# Minibinder variants against a PIN family toxin

The target is a bacterial putative toxin-antitoxin system toxin component of the PIN family.

Target sequence: MHKVVLDSTVLVSAFLAKAGVSAELLHKAKDGGFDMCLAEEILEEVQRALLQYQKIRKRYHYTDQAVIQFVQNLKIVAHIITGLPSIEVVNSDPNDNMVVACALKAQADFIVTRDNDLLSLENYEDIKVVTPENFMGILRGDKHKPSF

Starting binder sequence: PTIEESLREVLVQIAALFAAVGDPEVSVPDLYGQLDATEEIYEVPVMEAARRGEENRPGVVALRDEIDELLDRLQALIDERHARQ

Co-folded model of the target and the binder:
């Protein structure tokens, strides 16, 4: 059973695009396809983005209640990681470092993200950093993806 | 990479999607999937700019306004192609 951290942008995308790959990953987590590990700090950023970032709210139409329910559902599905170590793996980016800290504390196998700074790590202390599409391929046993 | 550099990369992705809309070999479901992926990539610098308090810088605003207009046009074009089947 893979232990996997999803970053806040992937979770926000899953809420905004119900038919997308990020949303399908959450369905896989709910069905027991992998162990989703999240820090409270990741959930706080998701909630902040969906409730307070005006650009997102103006572009997409949803209620505050839907956001609150979404975050509560994430807490039900995920293993919540606390006591994150203070690290500086990605220079001068506290949010990216928090995601890596969550993955280290959880002993995660994967970080799933679209953030190029995180993706450039490729593999950090046996934690693989991958896109949502790449991780979906791993869950489906796709053997055609190159291993660089 | 700066916020503006990340937003310019979204514009590169948008240009590729306009080309895909014009290609009859690209299916409507694939076009919607590519639009969704482009919107997800766009959300990264949007969230970063808000987190840094930089979302109101004129260069950031100008790029976001352009991207928003282009994404709306892409949505309309894909919807129109879908309706014609």

All structures and binding outcomes here are computed predictions of the interface, and none has been checked by experiment.

## Helix 2 and the surface around target T9 and R114

Problem: What do E40W and V44W do together in the binder's helix 2?

Solution: Predicted binding is reduced. Binder E40 forms a salt bridge with target R114 and a hydrogen bond with S22, while binder V44 rests against target T9 and R114. With two tryptophans, the model cannot place the binder reliably. Crowding is plausible, but neither edit can be blamed alone.

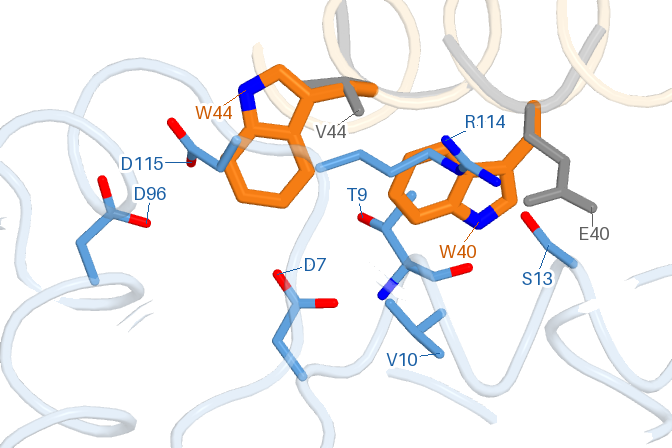
E40W and V44W laid onto the earlier pose near target T9, S13 and R114, with old side chains gray, new ones orange and target residues blue. Throughout, dashed lines are the polar contacts of just the one model drawn; the text counts only contacts that most of the models share.

Problem: How does M47R, further along helix 2, fare?

Solution: It scores below the incumbent, which is still the starting design. Binder M47 nestles among target S8, T9, V12, E45, A49 and Y53, whereas the arginine variant has no dependable placement. This partly nonpolar pocket probably makes a charge costly to bury, even with target E45 nearby.

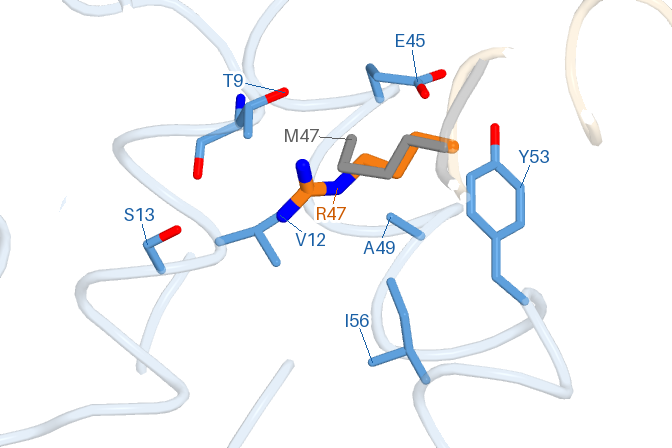
M47R superimposed on the earlier pose, with target V12, E45, A49 and Y53.

Problem: What happens when E40D shortens the binder's side chain but keeps its charge?

Solution: The result is a predicted loss. The glutamate reaches target S13, S22 and R114, and the aspartate's contacts cannot be read because the docking is uncertain. A negative charge alone is apparently not enough here.

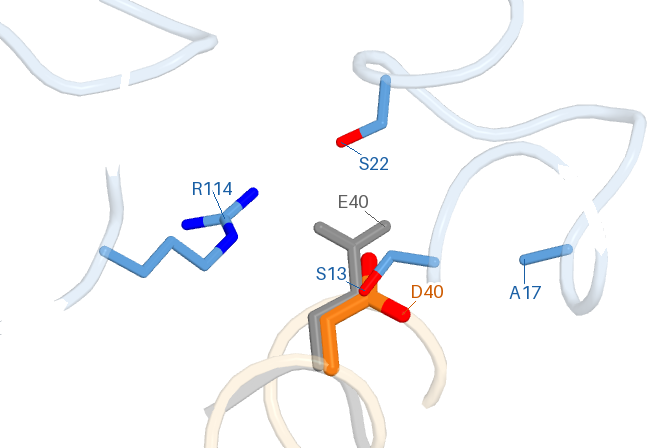
E40D laid onto the earlier pose beside target S13, S22 and R114.

Problem: And if E40K reverses that charge?

Solution: This variant is also a poorer predicted binder. Lysine cannot reproduce the glutamate's salt bridge with target R114, and no convincing complex emerges. Repulsion between the two positive side chains is a reasonable inference.

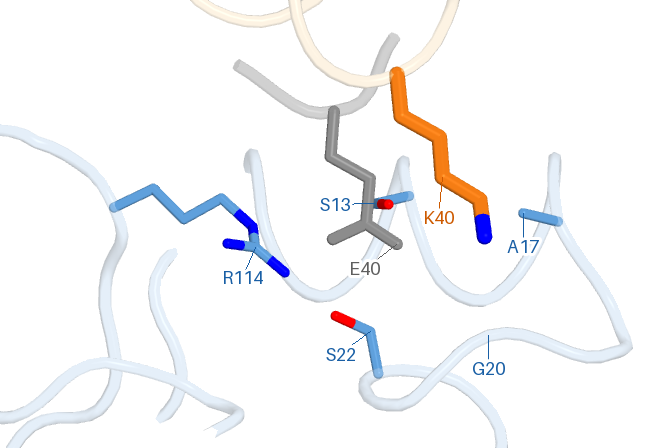
E40K with target S13, S22 and R114.

## The binding face of helices 2 and 3

Problem: What is the effect of D68Q in the binder's helix 3?

Solution: By the model, the variant is less likely to bind. Binder D68 makes salt bridges with target K55 and R59, and with glutamine the binder's position becomes uncertain. A neutral amide presumably cannot replace an acid against this positive patch.

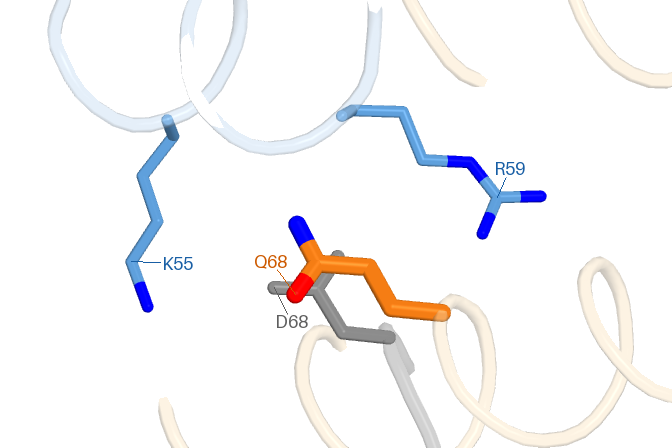
D68Q with target K55 and R59.

Problem: How does the binder respond to M47V combined with D68P?

Solution: The pair scores below the incumbent. It replaces both the methionine in the pocket and the acid facing target K55 and R59, leaving no trustworthy pose. Valine has less reach and proline tends to disrupt helices, so either or both could be responsible.

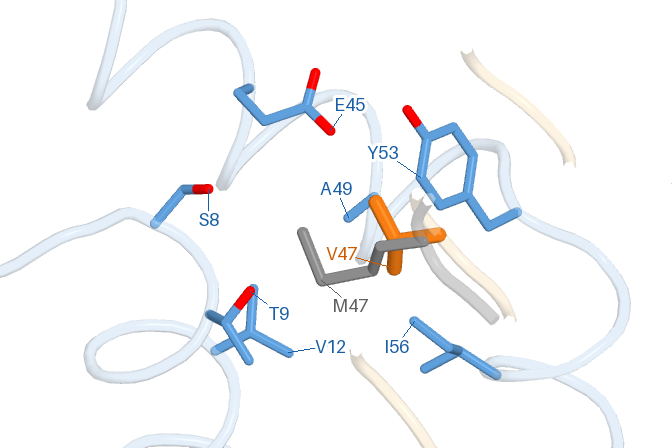
M47V overlaid on the earlier pose among target T9, V12, A49 and Y53.

Problem: What does V44S do in helix 2?

Solution: It reduces predicted binding. Binder V44 lies against target T9 and R114, but the serine variant does not settle into a clear binding mode. The smaller, polar side chain probably gives up useful nonpolar packing.

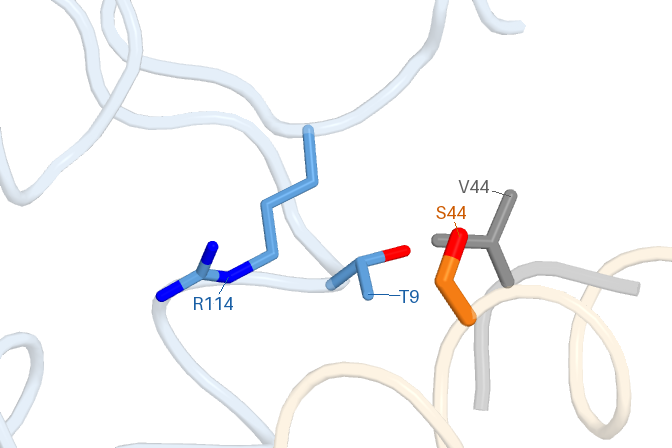
V44S beside target T9 and R114.

Problem: What follows from P1N, at the binder's N terminus, together with M47L?

Solution: This is a predicted loss, so the starting design remains the incumbent. Binder P1 touches target D117 and binder M47 fills its pocket, while the variant's contacts are too uncertain to describe. Branched leucine may fit less well than flexible methionine, although the accompanying edit prevents a firm conclusion.

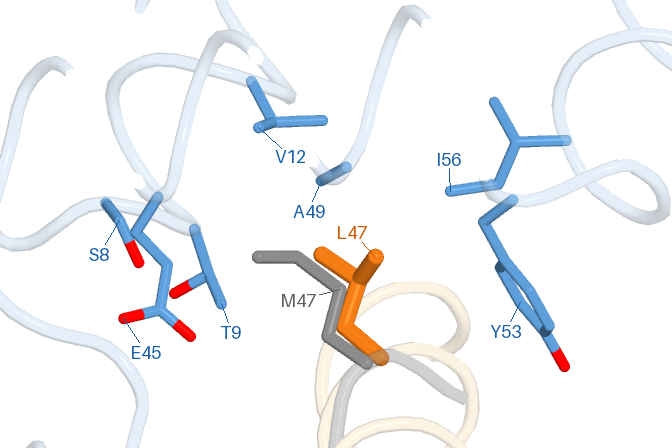
M47L among target T9, V12, A49 and Y53.

Problem: How does R64M in helix 3 compare?

Solution: It is a far better predicted binder and becomes the incumbent. Binder R64 presses against target K55, bringing two positive charges together. Methionine keeps the packing without the charge, and relief of that repulsion likely explains the gain. Binder D65 also gains a salt bridge with target K55, and binder V46 now meets target I56.

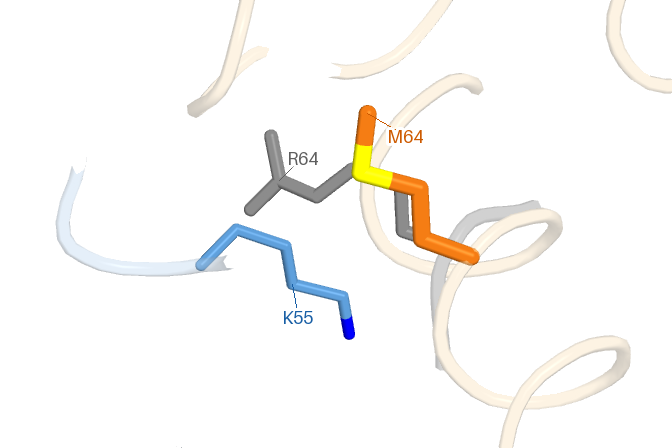
R64M next to target K55.

## The middle of helix 2

Problem: With M64 carried forward, what does E43L do?

Solution: Predicted binding is improved, and the edit is kept. Binder E43 hydrogen bonds with target S13 and Y60, whereas leucine sits against target S13, L16 and I56. Those last two are hydrophobic, which suggests that this spot suits a nonpolar side chain better than an acid. The gain comes despite the loss of the bridge between binder D65 and target K55.

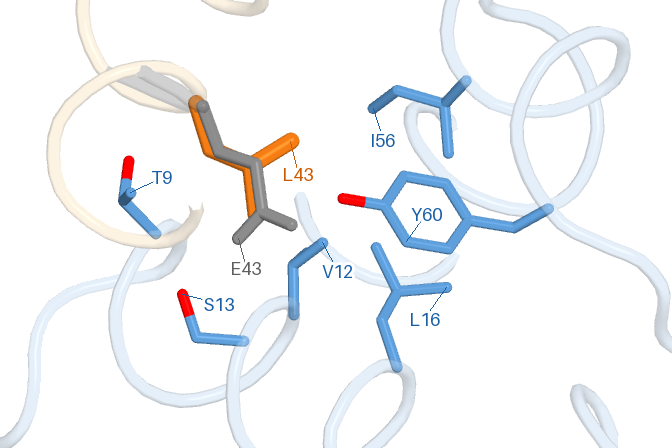
E43L with target S13, L16, I56 and Y60.

Problem: What happens when M47F brings in an aromatic ring?

Solution: The variant scores far below the incumbent. Phenylalanine keeps most of methionine's neighbours, trading target E45 for I56. Binder R51 also stops packing against target E45, while binder E39 gains a hydrogen bond to target Y60. A rigid ring may sit awkwardly here, but these modest shifts do not explain so large a loss.

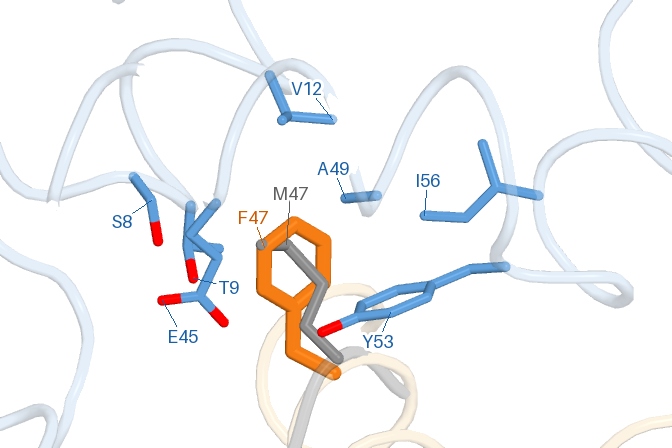
M47F among target V12, E45, Y53 and I56.

Problem: How do the neighbouring edits E40G and I41N fare together?

Solution: They bring a predicted gain, and both join the incumbent. Binder E40 and I41 both lean on target R114, which their replacements only graze. The polar bonds of E40 disappear, as does the bridge from binder E39 to target R59. In exchange, binder D36 meets target G20 and hydrogen bonds to the backbone of V21, though it also nears the like charge of target E133. Less bulk may let the helix settle differently, but neither edit can take the credit alone.

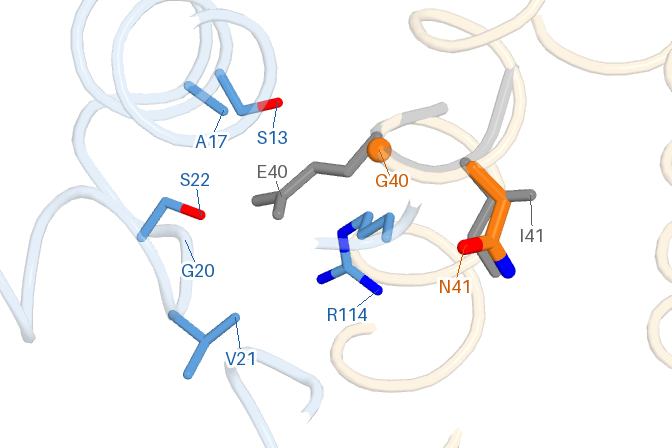
E40G and I41N with target S13, G20, V21 and R114.

## The rim and the pocket beside target Y53

Problem: What does E39D do in helix 2 of this new incumbent?

Solution: Predicted binding is essentially unchanged, and the edit is not kept. Binder E39 now only brushes target R59, and aspartate makes no lasting contact. There seems to be little to lose by shortening it.

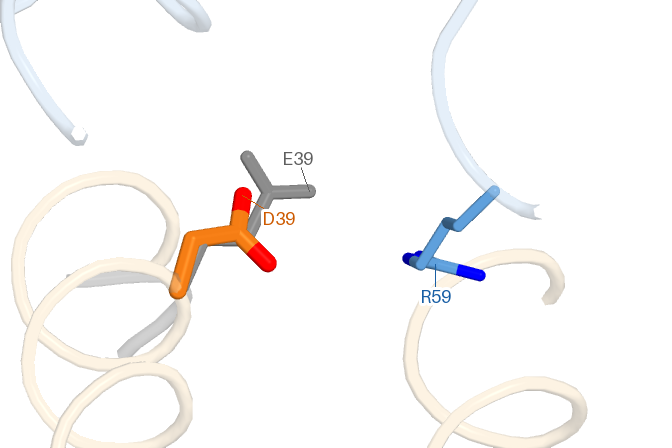
E39D near target R59.

Problem: What about Y42E, a turn further along?

Solution: It is a much poorer predicted binder. Binder Y42 has only a glancing contact with target K55, yet the glutamate variant cannot be docked with confidence. The interface contacts do not account for this. One possibility is that tyrosine supports the binder's own fold.

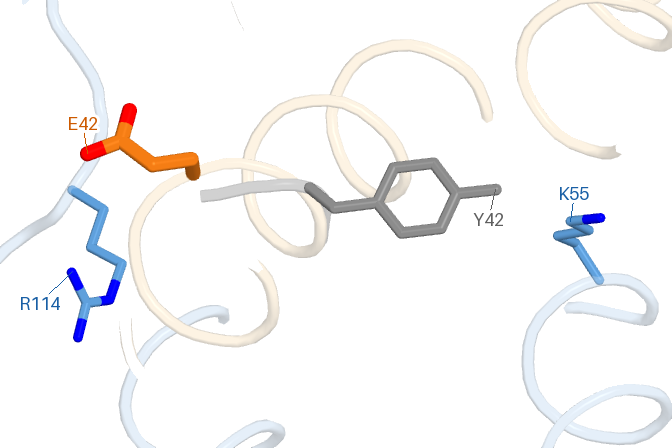
Y42E placed on the earlier pose, with target K55 and R114.

Problem: What comes of pairing P1S at the N terminus with R73S in helix 3?

Solution: The variant scores about level with the incumbent, which stays. Binder P1 scarcely reaches target D117, binder R73 has no steady partner on the target, and neither serine finds one. The bridge from binder D65 to target K55 returns without evident benefit.

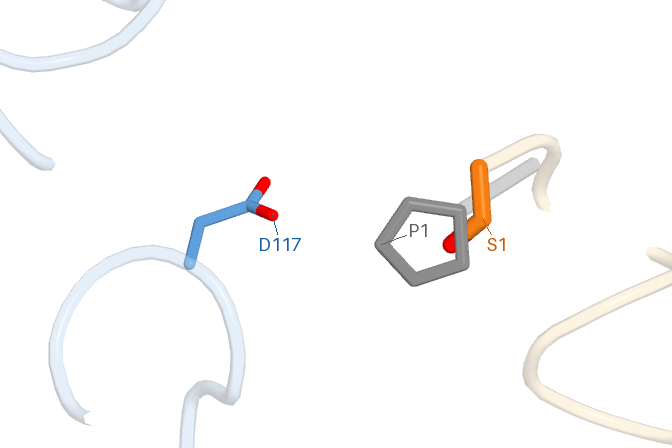
P1S near target D117.

Problem: How does the larger side chain of E39Y compare?

Solution: It makes no clear difference to predicted binding and is not carried forward. Tyrosine turns a faint contact with target R59 into a hydrogen bond, and binder L43 gains packing against target V12. A hydrogen bond at the rim may be worth little because water competes for it.

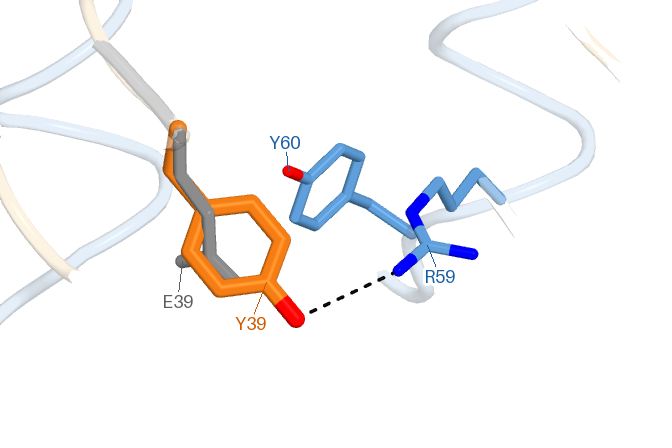
E39Y with target R59 and Y60.

Problem: What does V46K do in helix 2?

Solution: By the model, binding is about as likely as before, so the incumbent stands. Like valine, lysine lies against target K55 and I56, but it puts a positive charge near target R59. Binder D68 loses its bridge to target K55, while binder L43 and E55 gain contacts with target V12 and K55, respectively. These effects may roughly cancel.

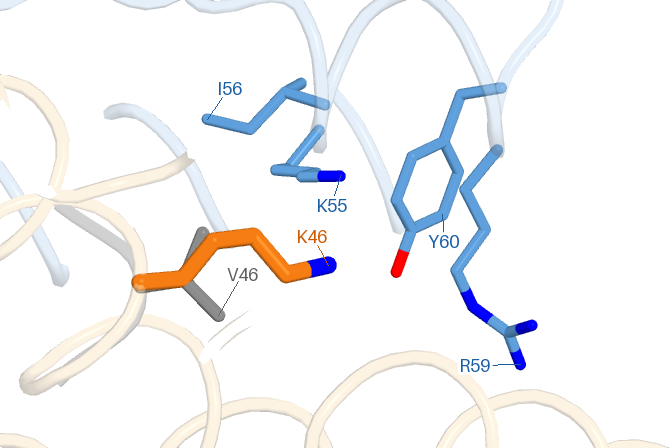
V46K beside target K55, I56 and R59.

Problem: How does M47Y, with its hydroxyl-bearing ring, fare?

Solution: Predicted binding is reduced, and methionine stays. Tyrosine hydrogen bonds with target S8 and E45 but lacks methionine's contact with target V12. Binder R51 loses its salt bridge and packing with target E45, and binder V46 parts from target I56. The ring seems to disturb more than its hydrogen bonds repay.

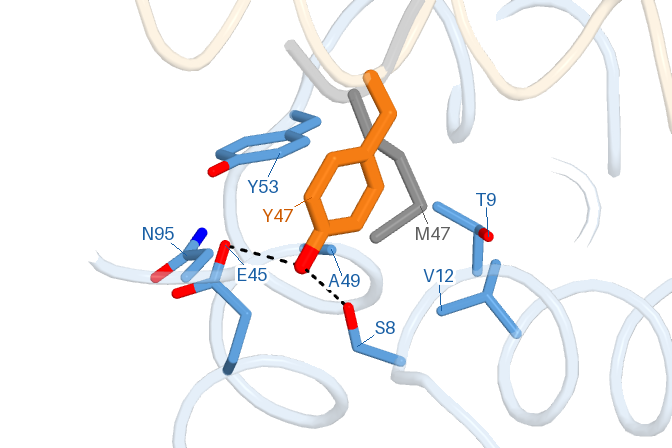
M47Y among target S8, V12, E45 and Y53.

## The whole interface

The best design carries R64M, E43L, E40G and I41N, and it is a far better predicted binder than the start, with a confidently modelled interface.

Final binder sequence: PTIEESLREVLVQIAALFAAVGDPEVSVPDLYGQLDATEGNYLVPVMEAARRGEENRPGVVALMDEIDELLDRLQALIDERHARQ

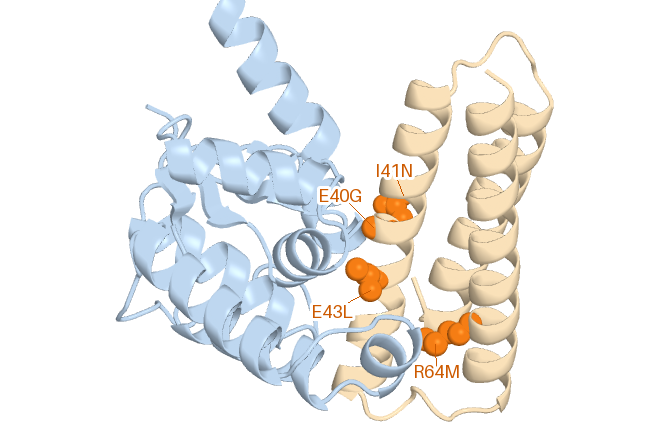
The final complex, with the target pale blue, the binder pale orange and side chains that differ from the start as orange spheres.

The predictions favor a nonpolar stripe on binder helix 2: L43 against target L16 and I56, V44 against target R114 and D115, and M47 in the pocket beside target V12 and Y53. Flexible methionine appears to suit that pocket best. Arginine and both aromatic replacements score below it, as do valine and leucine in paired edits. Nearby, binder R51 pairs with target E45.

On helix 3, the predictions favor acids facing target K55 and R59, supplied by binder D68 and D72, and an uncharged packing residue at position 64 in place of a positive one.

At binder position 40, glycine paired with N41 is preferred, while aspartate, lysine and the double tryptophan variant are predicted losses. Serine at 44 and glutamate at 42 are also best avoided, by the model. Binder positions 1, 39, 46 and 73 tolerate the edits tried on the best design, but those edits bring no predicted gain.